# Side-chain replacements in a minibinder against AroA

AroA is an enzyme of the shikimate pathway. The target studied here came from Enterobacterales and may represent a single domain of the protein. Its binding site combined an exposed strand edge with a neighbouring surface of helices and loops.

Target sequence: MLSSKYLAVNPSNYILHSAYIPSSKPETQRAILAASLADGKSIINNDLRCLETSTMKEACRSIGARIIEEPRRLIIYGTGGKINPEKKVIDALGSGLVFRVITALTCHSETPAVISGDATLRTRVMEPLLNSLVELGGNISSVHMNGKAPFINWGGYIGGECEIEGNISSQFITAILFTAPPC

Starting 91-residue minibinder: EEKEKDKYKYKIRIDPSKSSKTSASDYLLMYVASLFIDKWNPPDGEISVSFNPDGDKAAFKRKDDDRALLLRVTPDDNFLDASKKVKVVLI

Backbone model:
């Protein structure tokens, strides 16, 4: 363990209302993701309905979550941390967050998974995330050996430490964070 | 003195403590932590995540600062239930 000292801080500005997510894309996508991975039933009120949140719902369904859409809320039965997609090919379409999170989560899969996206996502640089996932035990290859999607993820995640460049994208860090609970 | 690329790296630690613990509180912590990191604007430093009986934690530490920002979520029975509140404690 690194020798660190912690100062207790109690900032009121960071107290979140777990019962009330704002109707926003970032909060809706992350709430859907968290509920889909959690064990049991979750209810998300005031979710934003748009293409990117629909893509997150479909991706979460593909890894096993059951999502029931009602006019003003979502009811989600999560996978309990299990990542064994029925389909071996998972398409993140045009959502950058979905793309990064699904790539990371399939490091927990027991069988190989292929992750791809639309033409735009297939041009995105993913190497910083892939390198960090390999440091955590993941076994991920680019099909075309060019560092870009499609990826084949062979699983193998064990945790530990990784490094990632600080100025690239918080979505890489978000993806890594959501891999932690199934450890 | 370190090379410039080393000054721009996050160090992220995932405790492999295992546990069949897949509780909703673990993912609620990740939800809160992911929103925090989006607003914090990815600084250099260390991020550590641990899951244990005394409480789940995500700690964010700047490089060269002994202080850490610690996120801890103490949820009720149901994850993201509209009728429940979550206390976030920064330490």
């Amino acid at each position: 363990m690194l020798s660190s000292k912690y100062l207790a801080v109690n900032p009121s500005n960071y107290i979140l209302h777990s019962a009330y997510i704002p109707s926003s894309k970032p909060e809706t996508q992350r709430a859907i993701l968290a509920a889909s991975l959690a064990d049991g039933k979750s209810i998300i009120n005031n979710d934003l309905r748009c293409l990117e949140t629909s893509t997150m719902k479909e991706a979460c369904r593909s890894i096993g979550a059951r999502i029931i859409e009602e006019p003003r809320r979502l009811i989600i039965y999560g996978t309990g941390g299990k990542i064994n997609p029925e389909k071996k090919v998972i398409d993140a379409l045009g959502s950058g967050l979905v793309f990064r999170v699904i790539t990371a989560l399939t490091c927990h899969s027991e069988t190989p998974a292929v992750i791809s996206g639309d033409a735009t996502l297939r041009t995105r640089v993913m190497e910083p995330l892939l390198n960090s996932l390999v440091e955590l035990g993941g076994n991920i290859s680019s099909v075309h050996m060019n560092g870009k999607a499609p990826f084949i993820n062979w699983g193998g995640y064990i945790g530990g430490e990784c490094e990632i460049e600080g100025n690239i994208s918080s979505q890489f860090i978000t993806a890594i964070l959501f891999t932690a609970p199934p450890c | 003195e370190e090379k410039e690329k080393d000054k721009y790296k996050y160090k992220i630690r995932i405790d492999p403590s295992k546990s069949s613990k897949t509780s909703a509180s673990d993912y609620l912590l990740m939800y809160v932590a992911s929103l925090f990191i989006d607003k914090w604007n990815p600084p250099d430093g260390e991020i550590s995540v641990s899951f244990n009986p005394d409480g789940d934690k995500a700690a964010f530490k700047r490089k060269d600062d002994d202080r850490a920002l610690l996120l801890r979520v103490t949820p009720d029975d149901n994850f993201l239930d509209a009728s429940k509140k979550v206390k976030v404690v920064l330490i």

All structures and all effects of sequence changes were computed, not measured. Initially, the binder's first strand paired with target residues Gly160 to Ile164, while its first helix lay across the target helices bearing Arg30 and Ile173. Each design introduced several replacements into the binder and was compared with the baseline, the best design up to that point.

## The paired strand and nearby loops

With Ile12Met, Asp26Glu, Phe51Leu and Ala68Tyr, the complex was predicted to be less stable. Binder Ile12 had packed against target Cys162 and Ile176, Asp26 against Pro181, and Phe51 against Ala180 and Pro181, while Ala68 only grazed the target. No reliable pose emerged. Reshaping the nonpolar side chains at 12 and 51 may have spoiled their fit.

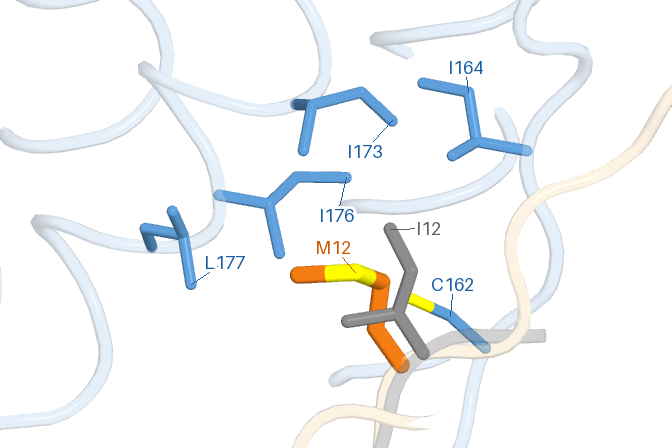
Ile12Met near target Cys162, Ile164 and Ile176, with the old side chain in gray, the new in orange and target residues in blue. Throughout, dashed lines are the polar contacts of just the one model drawn; a bond that most other predictions lack is treated as absent in the text.

Predicted binding under Arg13Glu, Phe51Leu, Leu80Lys and Ala82Arg was impaired. Binder Arg13 had rested on target Glu161, so a glutamate there could have introduced charge repulsion, whereas positions 80 and 82 had made only marginal contact. Phe51Leu was a second suspect, and the model gave no dependable placement to distinguish them.

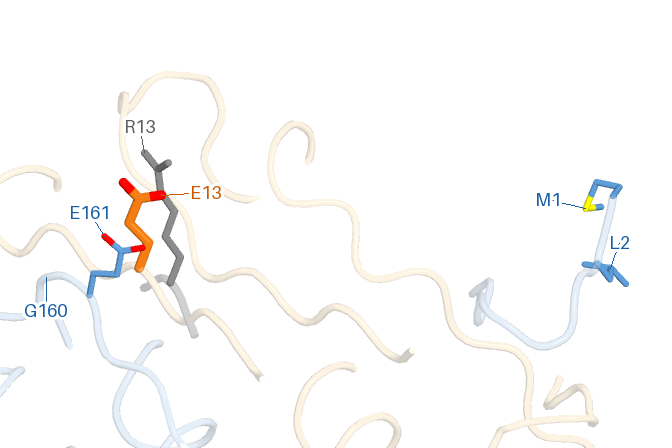
Arg13Glu beside target Gly160 and Glu161.

Tyr10Met, Ile14Ser and Ile91Met were computed to be unfavorable. Binder Tyr10 had covered target Ile164, Gly166 and Ile173, Ile14 had packed on Ala180, and Ile91 had no stable partner. The new pose was uncertain, but losing an aromatic ring and a hydrophobic side chain plausibly weakened the packing that supported the strand pairing.

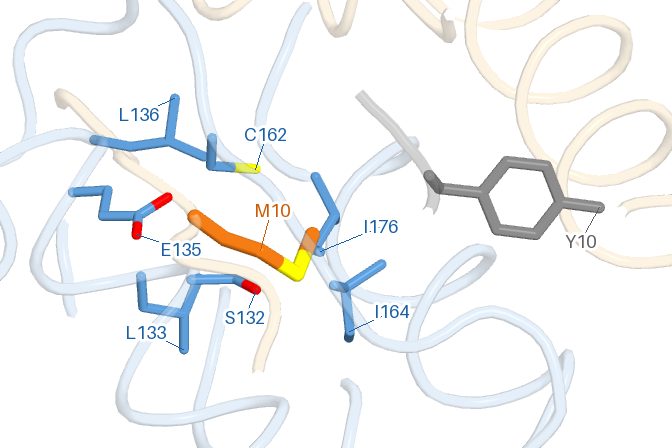
Tyr10Met, laid onto the baseline pose, near target Leu136, Cys162, Ile164 and Ile176.

According to the prediction, Tyr8Phe and Asp66Glu made the binder about as good as before at holding the target. Phe8 kept the backbone hydrogen bond to target Gly166 and added packing on Gly166 and Asn167, while position 66 stayed out of contact. The tyrosine hydroxyl thus appeared dispensable. The starting design remained the baseline.

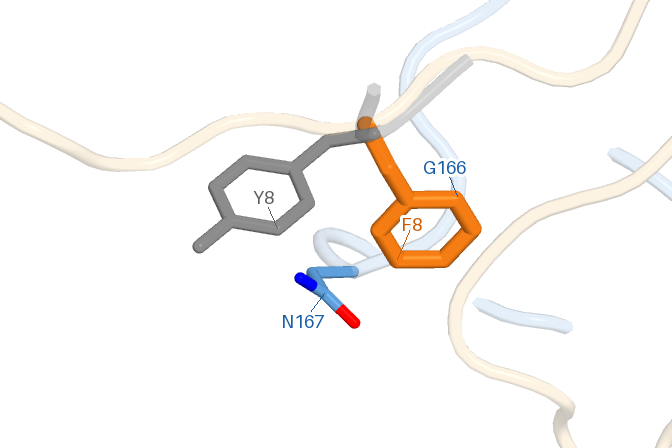
Tyr8Phe beside target Gly166 and Asn167.

## The first helix and the loop at position 51

Once the binder acquired Ile37Val and Ile91Gln, the modelled complex was more stable. Val37 packed on target Ile173 as the isoleucine had, and position 91 still lacked a partner. The pose shifted, bringing binder Thr22 against target Asp39, Leu28 against Tyr14 and Ile47 against Ile173. The smaller valine may have let the helix settle differently, although its effect was not isolated. Both replacements entered the baseline.

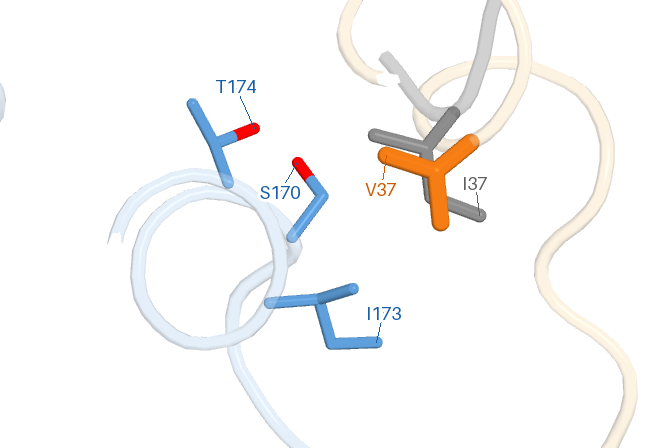
Ile37Val near target Ser170, Ile173 and Thr174.

Predicted binding under Phe51Asn and Lys87Ile was severely impaired, and no trustworthy pose was found. Binder Lys87 had made no steady contact, whereas Phe51 had covered target Ala180 and Pro181. A small polar amide is a poor match for such a nonpolar patch, making Phe51Asn the likelier cause.

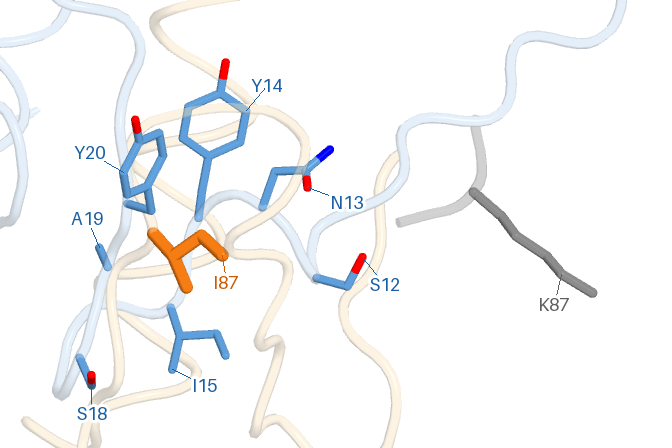
Lys87Ile, laid onto the baseline pose, near target Ser12, Tyr14, Ile15 and Ser18.

Leu35Thr, Val37Ile and Phe51Asn were computed to be strongly unfavorable. Binder Leu35 had packed on target Glu27 and Arg30, and Val37Ile restored the original residue against Ile173. With the binder again lacking a clear placement, the recurring loss of Phe51 was suggestive, but the helix replacements could not be judged separately.

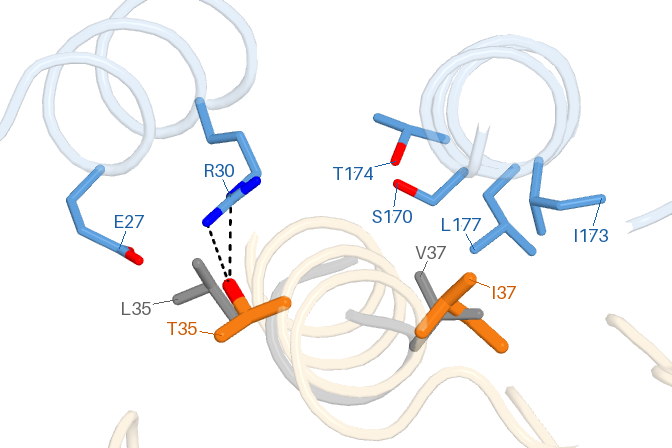
Leu35Thr and Val37Ile near target Glu27, Arg30, Ser170 and Ile173.

According to the prediction, Lys39Arg, Lys87Ile and Val88Ser made the binder better at holding the target. Binder Lys39 had had no steady partner, but Arg39 formed a salt bridge with target Glu27, a plausible gain from its broad guanidinium group. Ile87 made no lasting contact, and Ser88 gave up the valine's packing on target Leu7. In the shifted pose, binder Val37 reached target Ser170 while Leu28 left Tyr14. All three were carried forward, and the tolerance of Lys87Ile further implicated Phe51Asn in their earlier pairing.

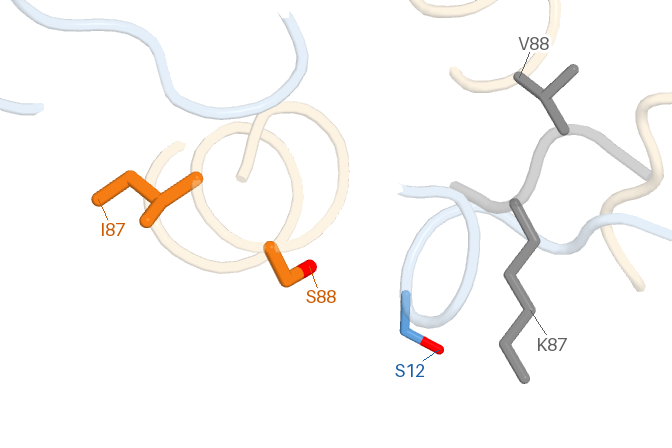
Val88Ser and Lys87Ile near target Ser12, with the previous binder laid onto the variant's pose.

## The margins and the target's N-terminal segment

With Glu4Tyr, Asp81Glu and Ser83Asp, the complex was expected to be much less stable. Binder Ser83 had hydrogen-bonded to and packed against target Asn45, Asp81 had brushed Ile43 and Asn45, and Glu4 had no steady contact. A charged aspartate may have disturbed the serine's interaction, but no credible pose was available to support this.

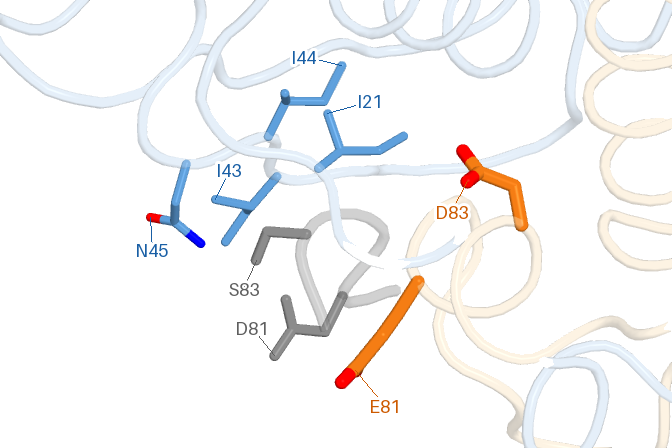
Ser83Asp and Asp81Glu, laid onto the baseline pose, near target Ile43, Ile44 and Asn45.

Modelled binding under Ala68Ser, Leu71Val and Leu90Ala was impaired. In the baseline, binder Ala68 formed backbone hydrogen bonds with target Lys5 and Leu7 and packed on Tyr6, while Leu71 packed on Val9. Ser68 and Val71 merely skimmed the target's N-terminal segment, and position 90 remained unengaged. Binder Asp38 also lost its hydrogen bond to target Ser170, so the cost may have extended beyond the replaced sites.

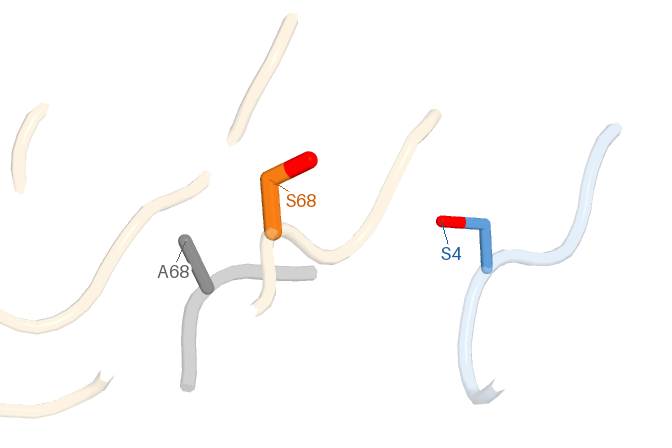
Ala68Ser near target Ser4, with the previous binder laid onto the variant's pose.

Ala68Lys, Arg72Leu, Val73Arg and Val89Leu had essentially no predicted effect. Lys68 retained the alanine's contacts, and Leu72 kept the backbone hydrogen bond to target Val9, consistent with main-chain pairing that accepts varied side chains. Arg73 loosened the contact with target Pro11, and Leu89 lost a faint one with Tyr14. New packing elsewhere, including binder Val49 on target Ala180, may have compensated. The baseline was unchanged.

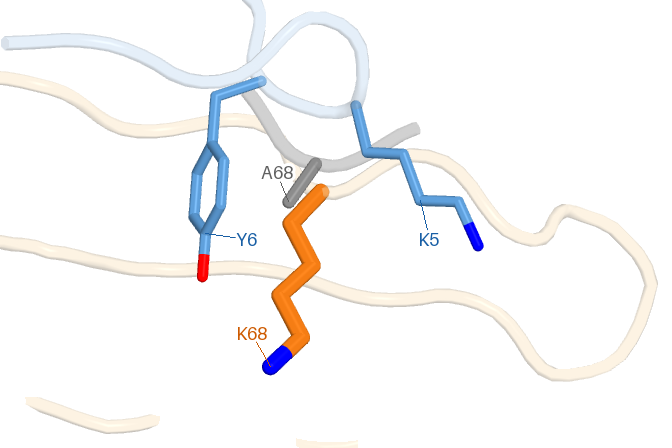
Ala68Lys beside target Lys5 and Tyr6.

According to the prediction, Phe36Ile, Val37Ala and Arg72Glu made the binder far worse at holding the target, with no well-defined pose. Binder Val37 had packed on target Ser170 and Ile173, and alanine may have been too small to do so. Position 72 had bonded to target Val9 through its backbone and tolerated leucine, but an acid might behave differently. Phe36 had no steady target contact and could have mattered to the binder's fold.

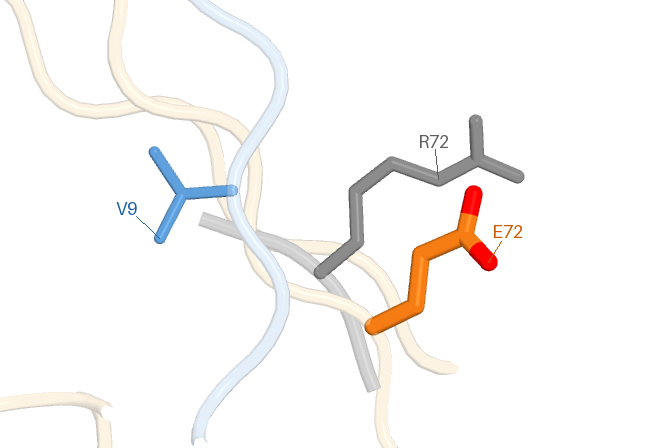
Arg72Glu, laid onto the baseline pose, beside target Val9.

## The strand edge and adjoining surfaces

When the binder acquired Ile14Val, Ser17His and Ala68Ile, the computed complex was much less stable and its geometry unresolved. Binder Ile14 had paired with target Gly160 and packed on Ala180, Ala68 had paired with the N-terminal segment, and Ser17 had been free. Valine, like serine before it, shortened position 14 and may have left a gap, although a branched residue at 68 could also have interfered.

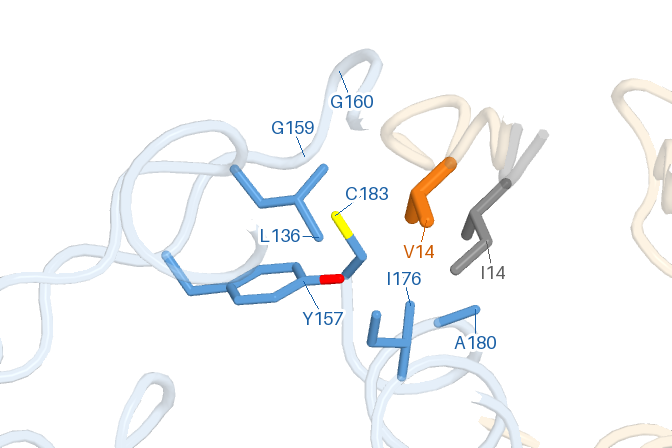
Ile14Val among target Gly159, Gly160, Ile176 and Ala180.

Predicted binding under Ile12Val, Arg67Glu and Ser83Ile was greatly impaired. Binder Ile12 had packed on target Cys162 and Ile176, Arg67 had lain against Lys5, and Ser83 had hydrogen-bonded to Asn45. The replacements shortened the first, reversed the charge of the second and removed the hydroxyl of the third. Any could have contributed, and the pose was too uncertain to decide.

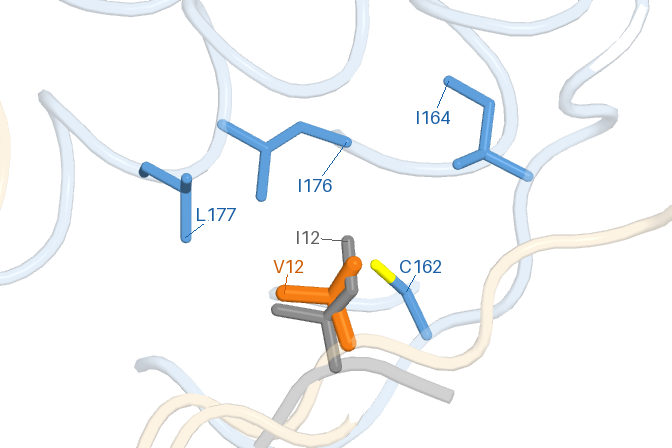
Ile12Val near target Cys162, Ile164, Ile176 and Leu177.

Tyr8Lys, Leu70Asn and Leu80Met were computed to be favorable. Binder Tyr8 had by then only glancing contacts, and Lys8 recovered the backbone hydrogen bond to target Gly166. The flexible Met80 packed on target Tyr20 and Ile21, whereas the leucine had only brushed Lys41 to Ile43. These gains apparently outweighed the loss of position 70's backbone bonds to target Leu7 and Val9. This design became the baseline.

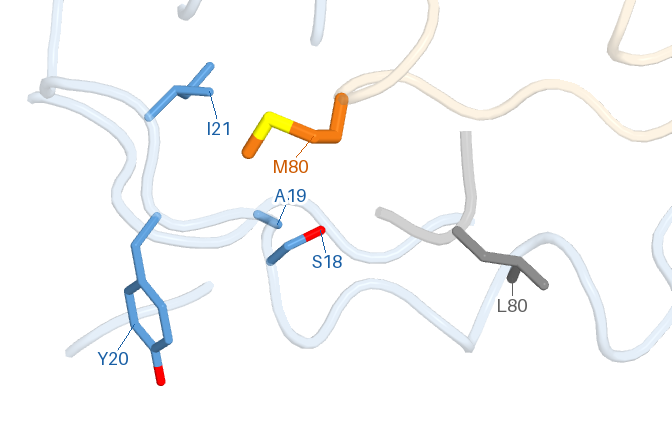
Leu80Met near target Tyr20 and Ile21, with the previous binder laid onto the variant's pose.

## The helix face against target Arg30

According to the prediction, Tyr31Phe, Leu35Val and Phe51Asn made the binder much worse at holding the target. Phe31 preserved the tyrosine's packing on target Glu27, Arg30 and Ala31. Val35, however, scarcely reached the surface that the leucine had covered from Pro26 to Arg30, and Asn51 lost contact with Ala180 and Pro181. The damage therefore probably arose at 51, at 35 or at both.

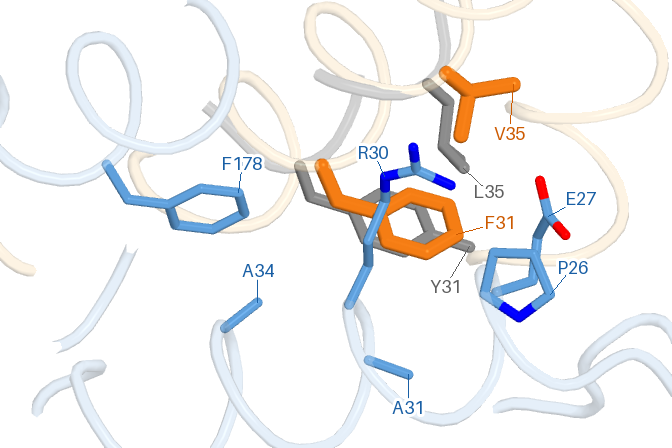
Tyr31Phe and Leu35Val near target Pro26, Glu27, Arg30 and Ala31.

With Tyr31Phe, Ala33Leu, Leu35Thr and Ser50Asp, the complex was predicted to be more stable. Phe31 stayed on target Arg30 and Ala31, and Leu33 packed on Leu177, which the alanine had hardly reached. Thr35 packed on target Glu27 and hydrogen-bonded to Arg30, an interaction unavailable to the side chains of leucine or valine. Position 50 remained free, and binder Met80 left target Tyr20. All four were retained. Since Tyr31Phe and Leu35Thr had each fared poorly alongside Phe51Asn, this result again pointed to Phe51.

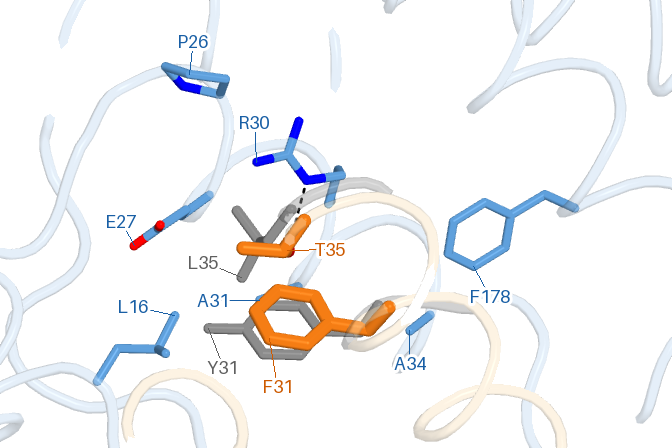
Tyr31Phe and Leu35Thr near target Glu27, Arg30, Ala31 and Ala34.

## The assembled interface

This last design was the best overall, with a confidently modelled interface and predicted binding far better than that of the starting design.

Final sequence: EEKEKDKKKYKIRIDPSKSSKTSASDYLLMFVLSTFVDRWNPPDGEISVDFNPDGDKAAFKRKDDDRALNLRVTPDDNFMDASKKVISVLQ

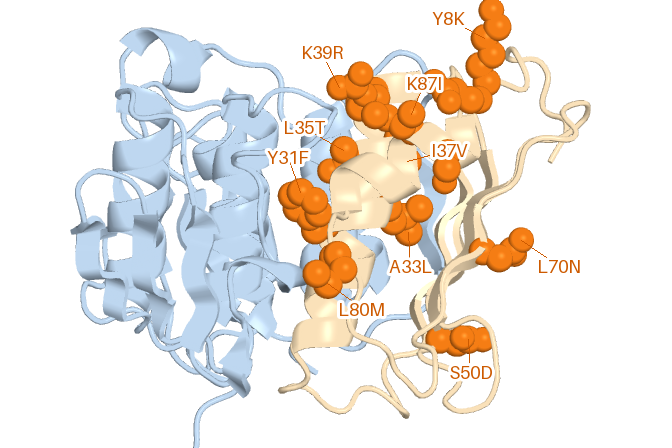
The final complex, with the target in pale blue, the binder in pale orange and side chains differing from the start as orange spheres.

The predictions favored a binder strand paired with the target edge from Gly160 to Gly166, supported by Tyr10 against target Ile173, Ile12 against Cys162 and Ile176, and Ile14 against Ala180. Basic residues at binder positions 9 and 13 complemented target Glu163 and Glu161, while position 8 accepted aromatic or basic side chains.

On the helix, they favored aromatic residues at 27 and 31 over the target's alanine-rich surface, hydrophobic Met30 and Leu33 against target Leu177, and valine at 37 against Ile173. The charged end of the site suited polar partners, with binder Thr35 and Asp38 engaging target Arg30 and binder Arg39 engaging Glu27.

Because replacements came in groups, individual assignments remained inferences. The most consistent was a preference for phenylalanine at 51, over target Ala180 and Pro181, since every design with leucine or asparagine there fared worse. The predictions also argued, less firmly, against reshaping Tyr10, Ile12 or Ile14, placing an acid at 13, trimming position 37 to alanine, or replacing Ser83.